# Mutating a nanobody against SoxZ

The target was the thiosulfate oxidation carrier complex protein SoxZ, from Hydrogenimonas.

Target sequence: MGKKFRAGVKILDKNYKVGDVVKIQTIIIHRMDTGFAKDKSTGKRLPQFYVTNESIYYNDQLICDFELGVSASHNPKIKFPVKITGPGTIKVVFEDNRGNKQEKSIKVTPQ

Starting nanobody, numbered sequentially along the chain: QVQLQESGGGLVQAGGSLRLSCAASGSIEDFFLVGWYRQAPGKQRELVAHSVFEVNIDYADSVKGRFTISRDNAKNTVYLQMNSLKPEDTAVYYCNAVTEGPGGELVEYWGQGTQVTVSS

Modelled complex:
């Protein structure tokens, strides 16, 4: 377990039912350093530091894995559709190129 | 632009309580994230609590069970309730918020800080 980041996951739709397709939004506050910027005091390149994956689980089953490149904007924000198949949990695992992993979850409570 | 102003800091004896407030100049319903950080003399600034999408709340291990982040949307104010205070909680406490800018980018705001001093 490495550095913790400010991150989250939300179901944007309200009052959804089994069978509905809802929008999920994730965010993580992360610099996303490309490896091209330089430290002004030393003149040396700042190392790459970026979120490489956001893996989405629904009731512990992987349903999607987003691969992010070094050129993704800082503080990446992702929206994507998920079909609601029953009550449970959607979990997002954020992983960066330095081995940091962080999980965030939200309950799925269909009407 | 959003401005954040902390209040409620002060001197308190160990075991006591304080409630910090962070007033925002705009609607806090538009914030993706609100949070509190602290910085003690000679130390780096550290997370105390943050709330993402109002549903993903995290606390530093050192404050779990003693501190509670909350908000009042009608007053555009974020709170940090601090109970069972310890001398180790002595620090300047900063309010933090993140919202969306005009281009869809996330924009981060910080308050100026409020001093909390816990005497033994």
């Amino acid at each position: 377990m490495g550095k913790k980041f400010r991150a989250g996951v939300k179901i944007l739709d309200k009052n959804y039912k089994v069978g509905d397709v809802v929008k999920i939004q994730t965010i993580i506050i992360h610099r996303m350093d490309t490896g091209f910027a330089k430290d002004k005091s030393t003149g040396k390149r700042l190392p790459q530091f970026y979120v490489t994956n956001e893996s989405i689980y629904y009731n512990d089953q992987l349903i999607c894995d987003f691969e992010l490149g070094v050129s993704a904007s800082h503080n990446p924000k992702i929206k994507f559709p998920v079909k609601i198949t029953g009550p449970g949990t959607i979990k997002v695992v954020f992983e960066d190129n330095r081995g940091n992993k962080q999980e965030k979850s939200i309950k799925v409570t269909p009407q | 632009q959003v401005q954040l102003q902390e209040s409620g800091g002060g001197l308190v004896q160990a075991g006591g309580s304080l409630r910090l407030s962070c007033a925002a100049s705009g609607s806090i319903e538009d914030f993706f994230l609100v949070g509190w950080y602290r910085q003690a003399p000679g130390k780096q600034r550290e997370l105390v609590a943050h709330s993402v999408f109002e549903v993903n709340i995290d606390y530093a291990d050192s404050v779990k069970g003693r501190f509670t982040i909350s908000r009042d949307n009608a007053k555009n104010t974020v709170y940090l309730q601090m109970n069972s205070l310890k001398p180790e909680d002595t620090a300047v406490y900063y309010c933090n918020a993140v919202t969306e800018g005009p281009g869809g980018e996330l924009v981060e705001y910080w308050g100026q800080g409020t001093q909390v001093t816990v005497s033994s």

All structures and binding outcomes here were computational predictions, and none was measured.

## Leucine 33 to proline, asparagine 96 to histidine

The first mutant, with Pro33 and His96, scored below the starting design, our initial incumbent. The binder's Leu33 had rested against target Arg6, which Asn96 only grazed. No reliable pose emerged, so we could not tell which mutation mattered.

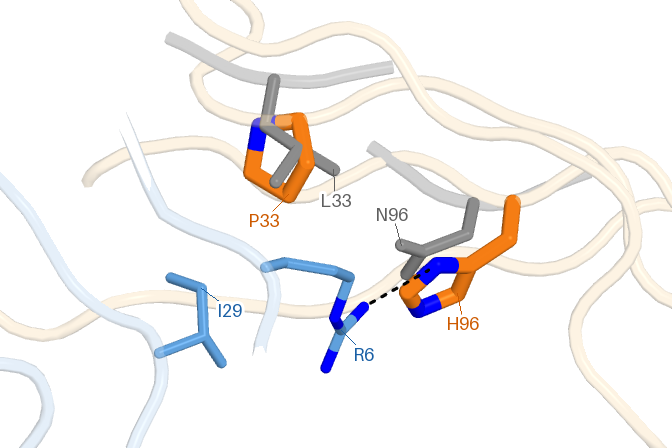
Leucine 33 to proline and asparagine 96 to histidine near target Arg6 and Ile29, with old side chains gray, new ones orange and target residues blue. Dashes in these pictures mark polar contacts in a single prediction; a bond that most other predictions lack is treated as absent in the text.

## Valine 52 to asparagine

Asparagine at 52 was predicted to be damaging. In CDR2, Val52 had packed against target Ala7, Gly8 and Ile27. The mutant could not be placed confidently, perhaps because a polar amide was poorly suited to that nonpolar patch.

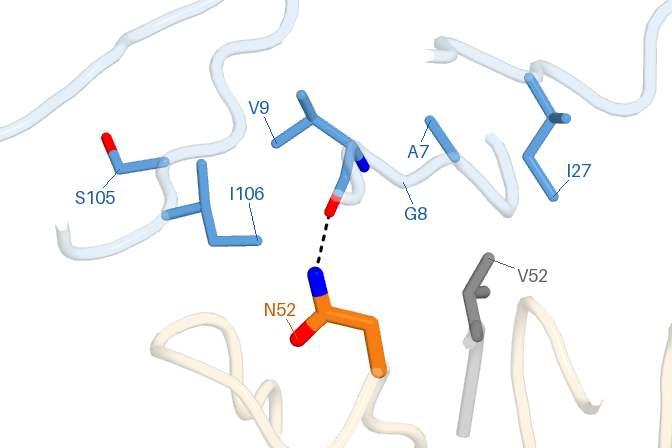
Valine 52 to asparagine near target Ala7, Gly8 and Ile27.

## Asparagine 56 to threonine, leucine 106 to asparagine

With Thr56 and Asn106, the modelled interface deteriorated. Asn56 had hydrogen-bonded to the target backbone at Val9 and Ser105, while Leu106, in CDR3, had leaned on target Ile27 and Asn75. Either mutation might have explained the uncertain pose that resulted.

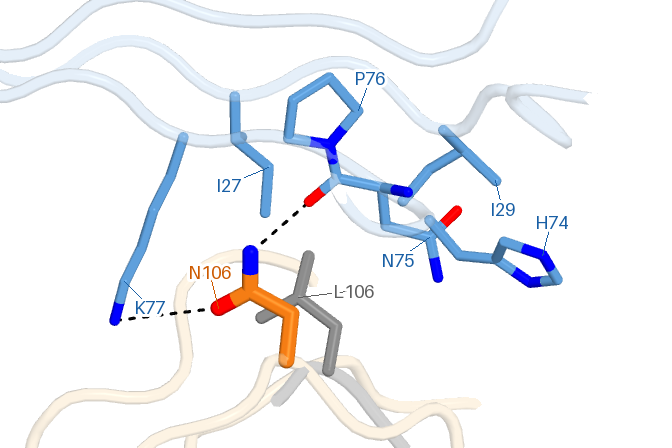
Leucine 106 to asparagine near target Ile27 and Asn75.

## Aspartate 58 to glutamate, leucine 106 to asparagine

Pairing Glu58 with Asn106 also scored below the incumbent, again without a dependable pose. Asp58 had formed a salt bridge with target Lys104, and glutamate kept that charge. Suspicion therefore fell on the shared loss of leucine, although Asn106 was never tested alone.

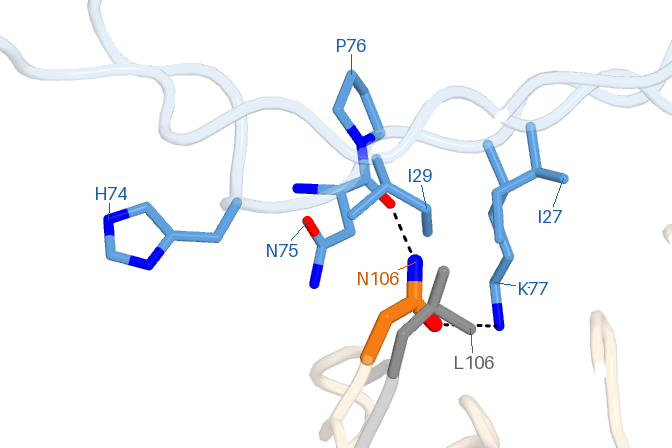
Leucine 106 to asparagine beside target Ile27, Asn75 and Lys77.

## Leucine 33 to tryptophan, valine 55 to threonine

Trp33 together with Thr55 was predicted to diminish binding. Leu33 had packed against target Arg6, and Val55 had merely brushed target Val9 and Ile106. Tryptophan may have crowded the site, but the pose was unresolved and the mutations inseparable.

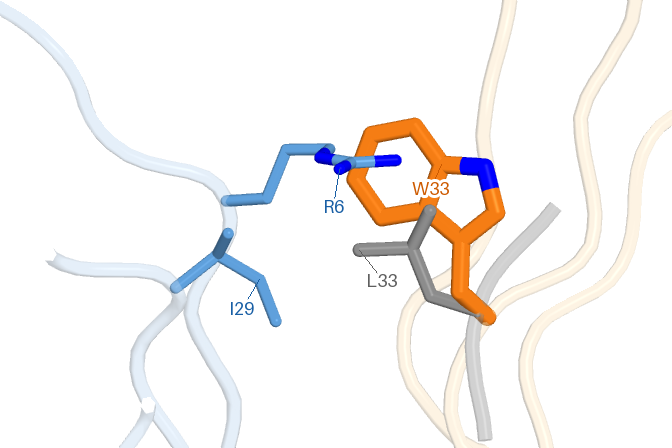
Leucine 33 to tryptophan near target Arg6 and Ile29.

## Glutamate 108 to aspartate

Aspartate at 108 was predicted to be tolerated. This CDR3 position kept its salt bridge with target Arg6, suggesting that either acid could reach. With no gain, the incumbent stayed.

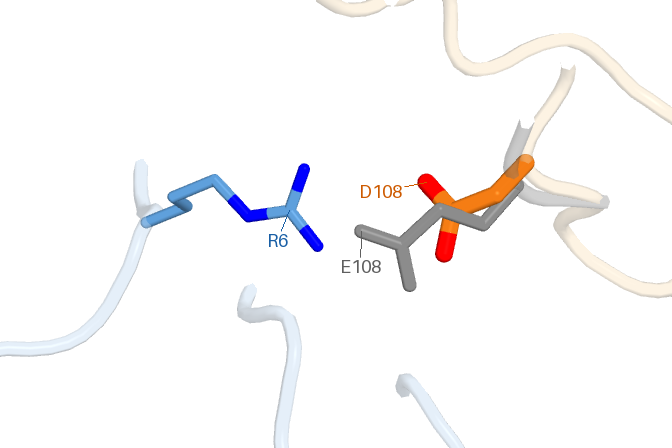
Glutamate 108 to aspartate beside target Arg6.

## Phenylalanine 32 to tyrosine

Tyrosine at 32 scored level with the incumbent and was not adopted. In CDR1, Phe32 had packed against target Ile27 and Lys77; tyrosine retained only Ile27. The added hydroxyl apparently offered no net benefit.

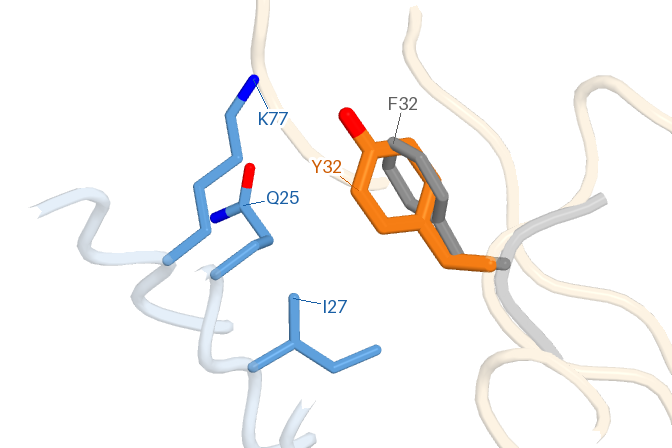
Phenylalanine 32 to tyrosine near target Gln25, Ile27 and Lys77.

## Asparagine 56 to glutamine

With glutamine at 56, the modelled interaction got stronger, and this mutant became the incumbent. The longer amide preserved the packing on target Gly8 and the hydrogen bonds to the Val9 and Ser105 backbone, while also reaching target Lys104. Elsewhere, binder Phe32 met target Gln25, and binder Val55 settled against target Ile106. The extra methylene plausibly let CDR2 sit more comfortably against these strands.

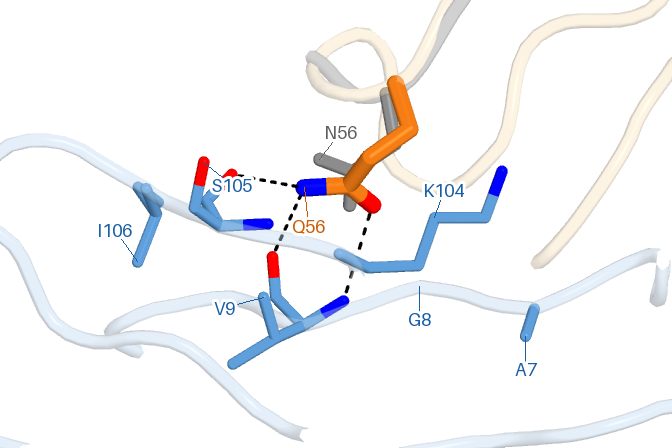
Asparagine 56 to glutamine near target Val9, Lys104 and Ser105.

## Glutamate 54 to tyrosine, aspartate 58 to glutamate

The mutant with Tyr54 and Glu58 scored above the incumbent, and both mutations were carried forward. Position 54 had no consistent target contact before or after, and position 58 kept its salt bridge to target Lys104. Binder Leu33 gained target Ile27 and Ile29, while binder Phe32 lost Gln25 and Leu106 lost Ile27. These contacts did not clearly explain the gain, and neither mutation could claim it alone.

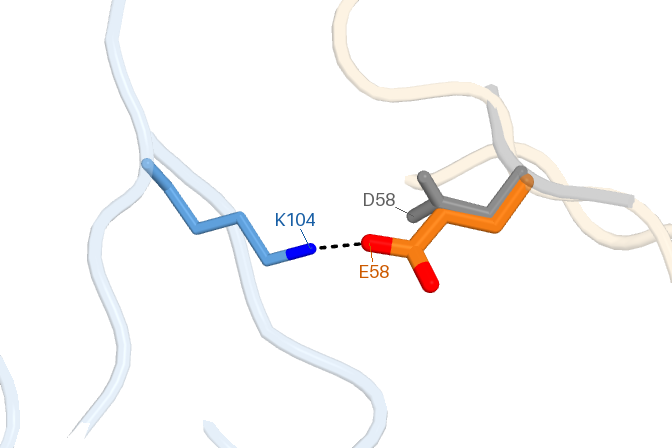
Aspartate 58 to glutamate beside target Lys104.

## Leucine 106 to glycine

Glycine at 106 made the modelled interface deteriorate sharply. Leucine had been packing against target Asn75 and Lys77, whereas glycine offered only backbone hydrogen bonding to Asn75. Binder Val98 gained target Ile29, but Leu33 and Val52 lost target Ile27, and Gly104 lost its backbone hydrogen bond to target Lys77. The leucine side chain seemed to brace more than its own corner.

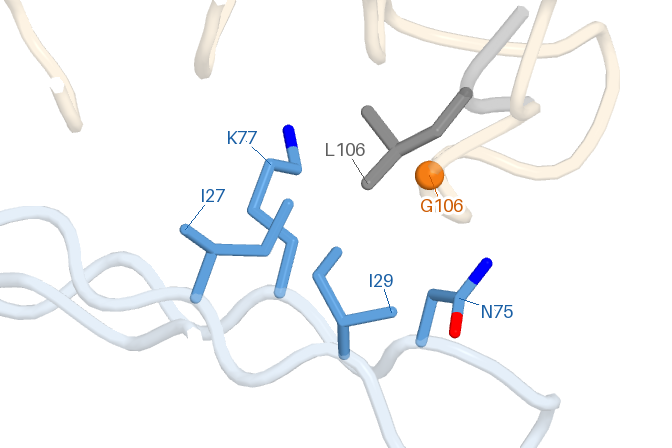
Leucine 106 to glycine near target Asn75 and Lys77.

## Phenylalanine 53 to valine, glutamate 108 to glutamine

Val53 combined with Gln108 scored far below the incumbent. Phe53 had spanned target Gly8 to Lys10 and Gln25 to Ile27, and Glu108 had paired with target Arg6. No credible pose remained; shrinking the broad contact, neutralizing the acid, or both could have been responsible.

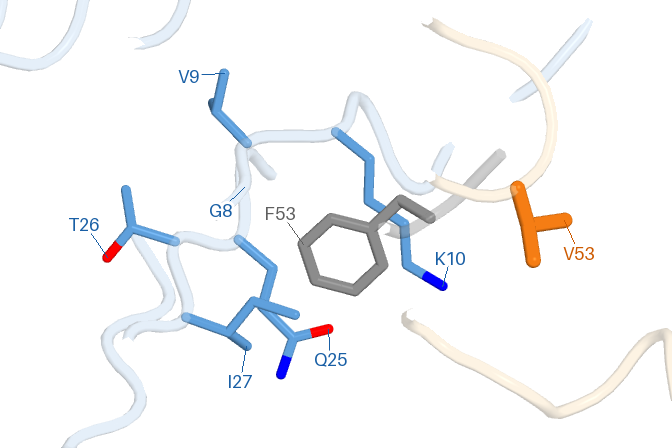
Phenylalanine 53 to valine near target Gly8, Lys10, Gln25 and Ile27.

## Glutamate 100 to glutamine, glutamate 108 to valine

Gln100 plus Val108 was predicted to be severely damaging. The binder's glutamates had formed salt bridges with target Lys77 and Arg6, respectively. Removing both charges left no trustworthy pose, consistent with a basic surface that favored acids, though their separate contributions remained unknown.

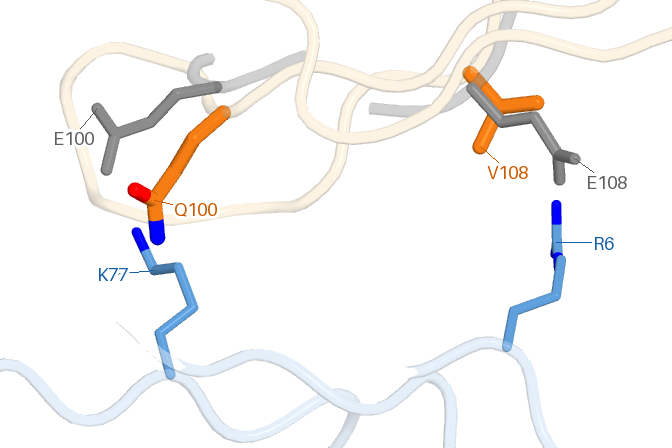
Glutamate 100 to glutamine and glutamate 108 to valine, laid onto the earlier design's pose, with target Arg6 and Lys77.

## Leucine 106 to phenylalanine

With phenylalanine at 106, the modelled interaction got weaker. The ring kept leucine's contacts with target Asn75 and Lys77 and added Ile27 and Ile29. The contacts alone did not explain the decline; shape may have mattered more than coverage.

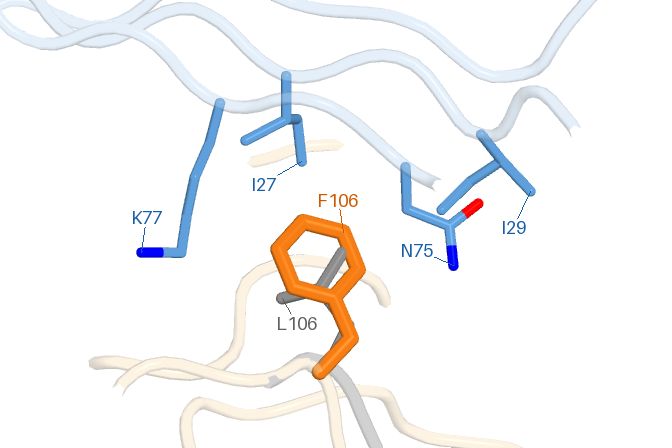
Leucine 106 to phenylalanine near target Ile27, Ile29, Asn75 and Lys77.

## Glutamine 56 to aspartate

Aspartate at 56 was predicted to diminish binding. It formed a salt bridge with target Lys104 but gave up glutamine's packing on Gly8 and Val9 and its hydrogen bonds to the Val9 and Ser105 backbone. Nearby packing also shifted. Unlike an amide, a carboxylate cannot donate hydrogen bonds, and the new charge pair apparently could not compensate.

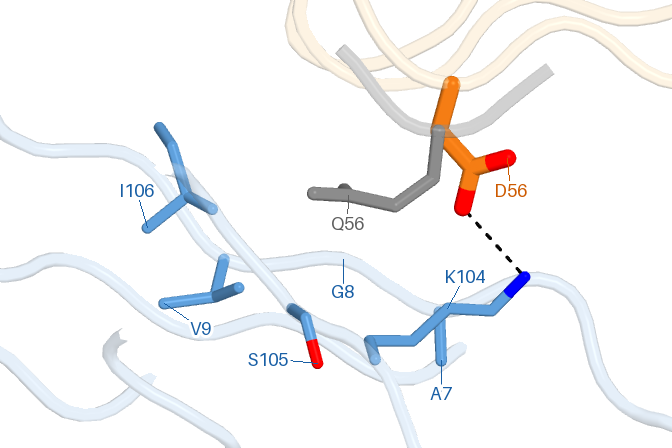
Glutamine 56 to aspartate near target Val9, Lys104 and Ser105.

## Phenylalanine 53 to leucine

Leucine at 53 was predicted to be advantageous, giving us a new incumbent. It covered the same target patch as phenylalanine, except Thr26. Binder Phe32, Val55 and Val98 gained target Gln25, Lys10 and Ile29, respectively, although binder Leu33 lost Ile27 and Ile29, and Gln56 lost its packing on Lys104. A somewhat smaller hydrophobic group may have let the surrounding loops settle better.

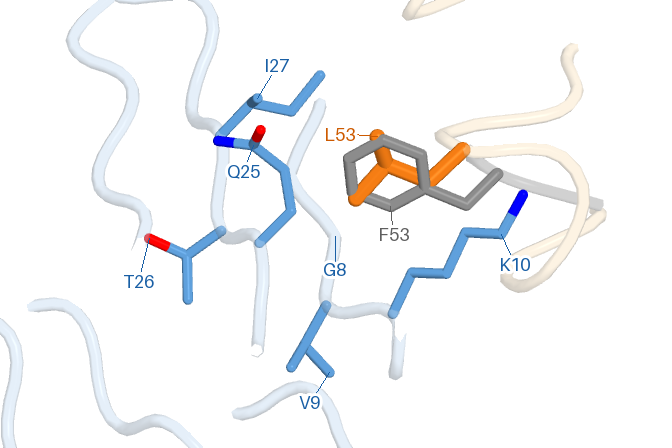
Phenylalanine 53 to leucine near target Gly8, Lys10, Gln25 and Ile27.

## Leucine 33 to phenylalanine, leucine 106 to isoleucine

With Phe33 and Ile106, the modelled interaction became much weaker. The ring reached beyond target Arg6 to Ala7, Ile27 and Ile29, while isoleucine kept leucine's packing but lost a backbone hydrogen bond to target Asn75. Binder Val52 lost target Ala7 and Ile27, and Phe32 lost target Lys77. The ring may have displaced its neighbors, but neither mutation was isolated.

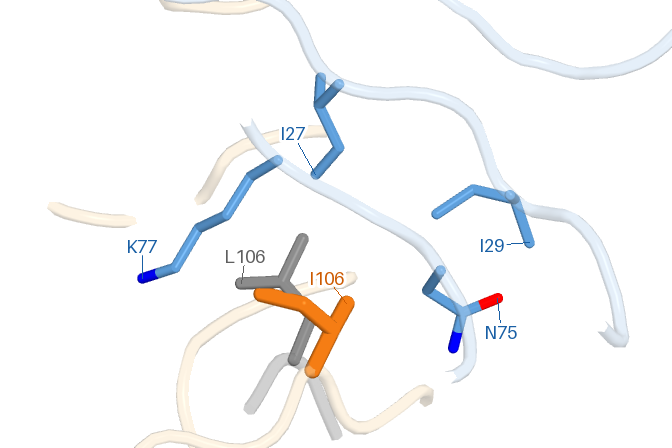
Leucine 106 to isoleucine near target Ile27, Asn75 and Lys77.

## Asparagine 96 to phenylalanine

Phenylalanine at 96 scored well below the incumbent. Asn96 had by then been hydrogen-bonding to target Arg6, which the ring scarcely touched. Binder Val52 also lost target Ile27, and Gly104 its hydrogen bond to target Lys77. A compact hydrogen-bond acceptor probably suited this spot better than a ring.

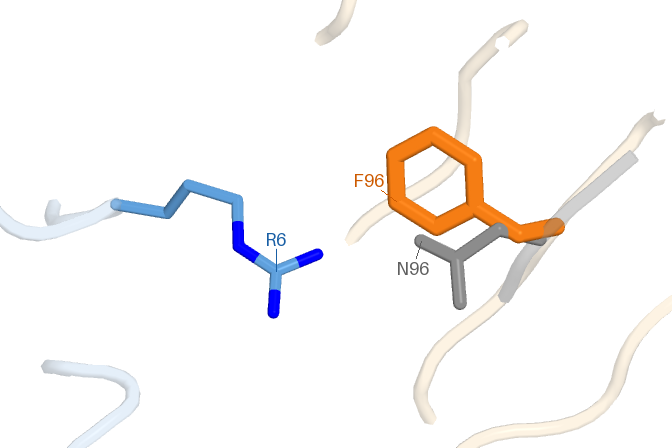
Asparagine 96 to phenylalanine beside target Arg6.

## Valine 55 to asparagine

Asparagine at 55 was predicted to diminish binding greatly. Valine's packing against target Lys10 and Ile106 gave way to a hydrogen bond with the target's Val9 backbone. That bond seemed a poor substitute for nonpolar contact.

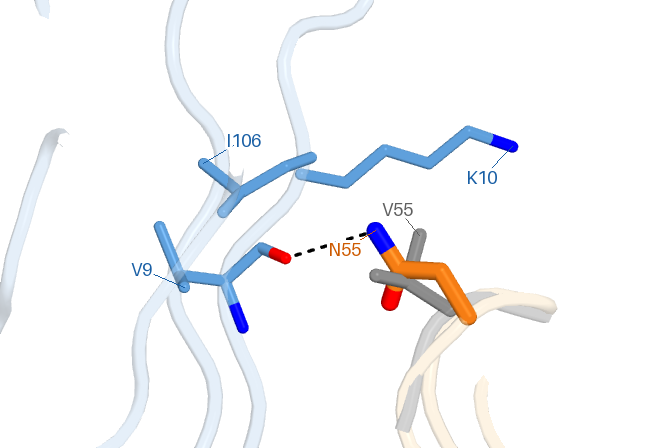
Valine 55 to asparagine near target Val9, Lys10 and Ile106.

## Leucine 53 to arginine

Arginine at 53 made the modelled interface deteriorate badly, leaving no convincing pose. Leucine had covered target Gly8, Val9, Lys10, Gln25 and Ile27. A long, positive side chain was probably unwelcome on a largely nonpolar patch beside a lysine.

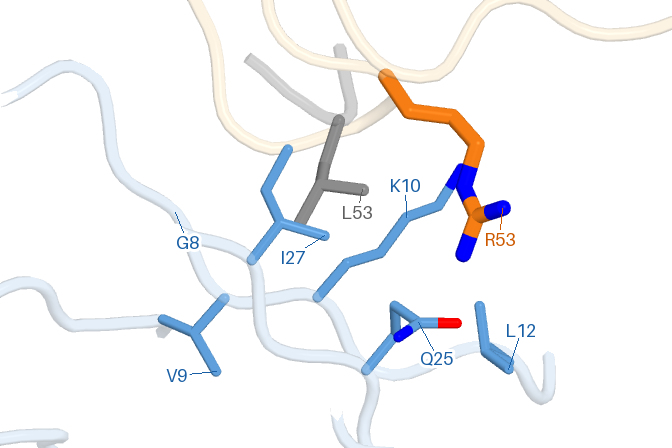
Leucine 53 to arginine, laid onto the earlier design's pose, near target Val9, Lys10 and Ile27.

## The design and its target

The best design carried phenylalanine 53 to leucine, glutamate 54 to tyrosine, asparagine 56 to glutamine and aspartate 58 to glutamate. It scored far above the start, with a confidently predicted interface.

Final sequence: QVQLQESGGGLVQAGGSLRLSCAASGSIEDFFLVGWYRQAPGKQRELVAHSVLYVQIEYADSVKGRFTISRDNAKNTVYLQMNSLKPEDTAVYYCNAVTEGPGGELVEYWGQGTQVTVSS

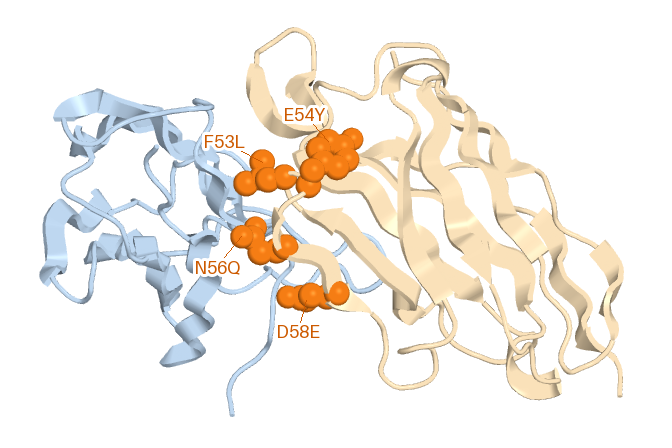
The final complex, with the target pale blue, the binder pale orange and the mutated side chains as orange spheres.

The predictions favored moderately sized hydrophobic side chains against the target's strands: binder Val52 and Leu53 over target Gly8 and Ile27, and Val55 against target Lys10 and Ile106. Binder Leu106 and an aromatic at 32 completed the packing around target Ile27, with Leu106 also reaching Asn75 and Lys77.

Among polar contacts, they favored glutamine at binder position 56 for the target's Val9 and Ser105 backbone, and asparagine at 96 for target Arg6. Acids at binder positions 58, 100 and 108 faced target Lys104, Lys77 and Arg6, although none was neutralized on its own.

They disfavored asparagine at 52 or 55, arginine at 53, aspartate at 56, phenylalanine at 96, and glycine or phenylalanine at 106. Replacements for Leu33 also fared poorly, though always alongside another mutation. Overall, the models preferred well-fitting nonpolar packing, bordered by amides and acids, over added bulk.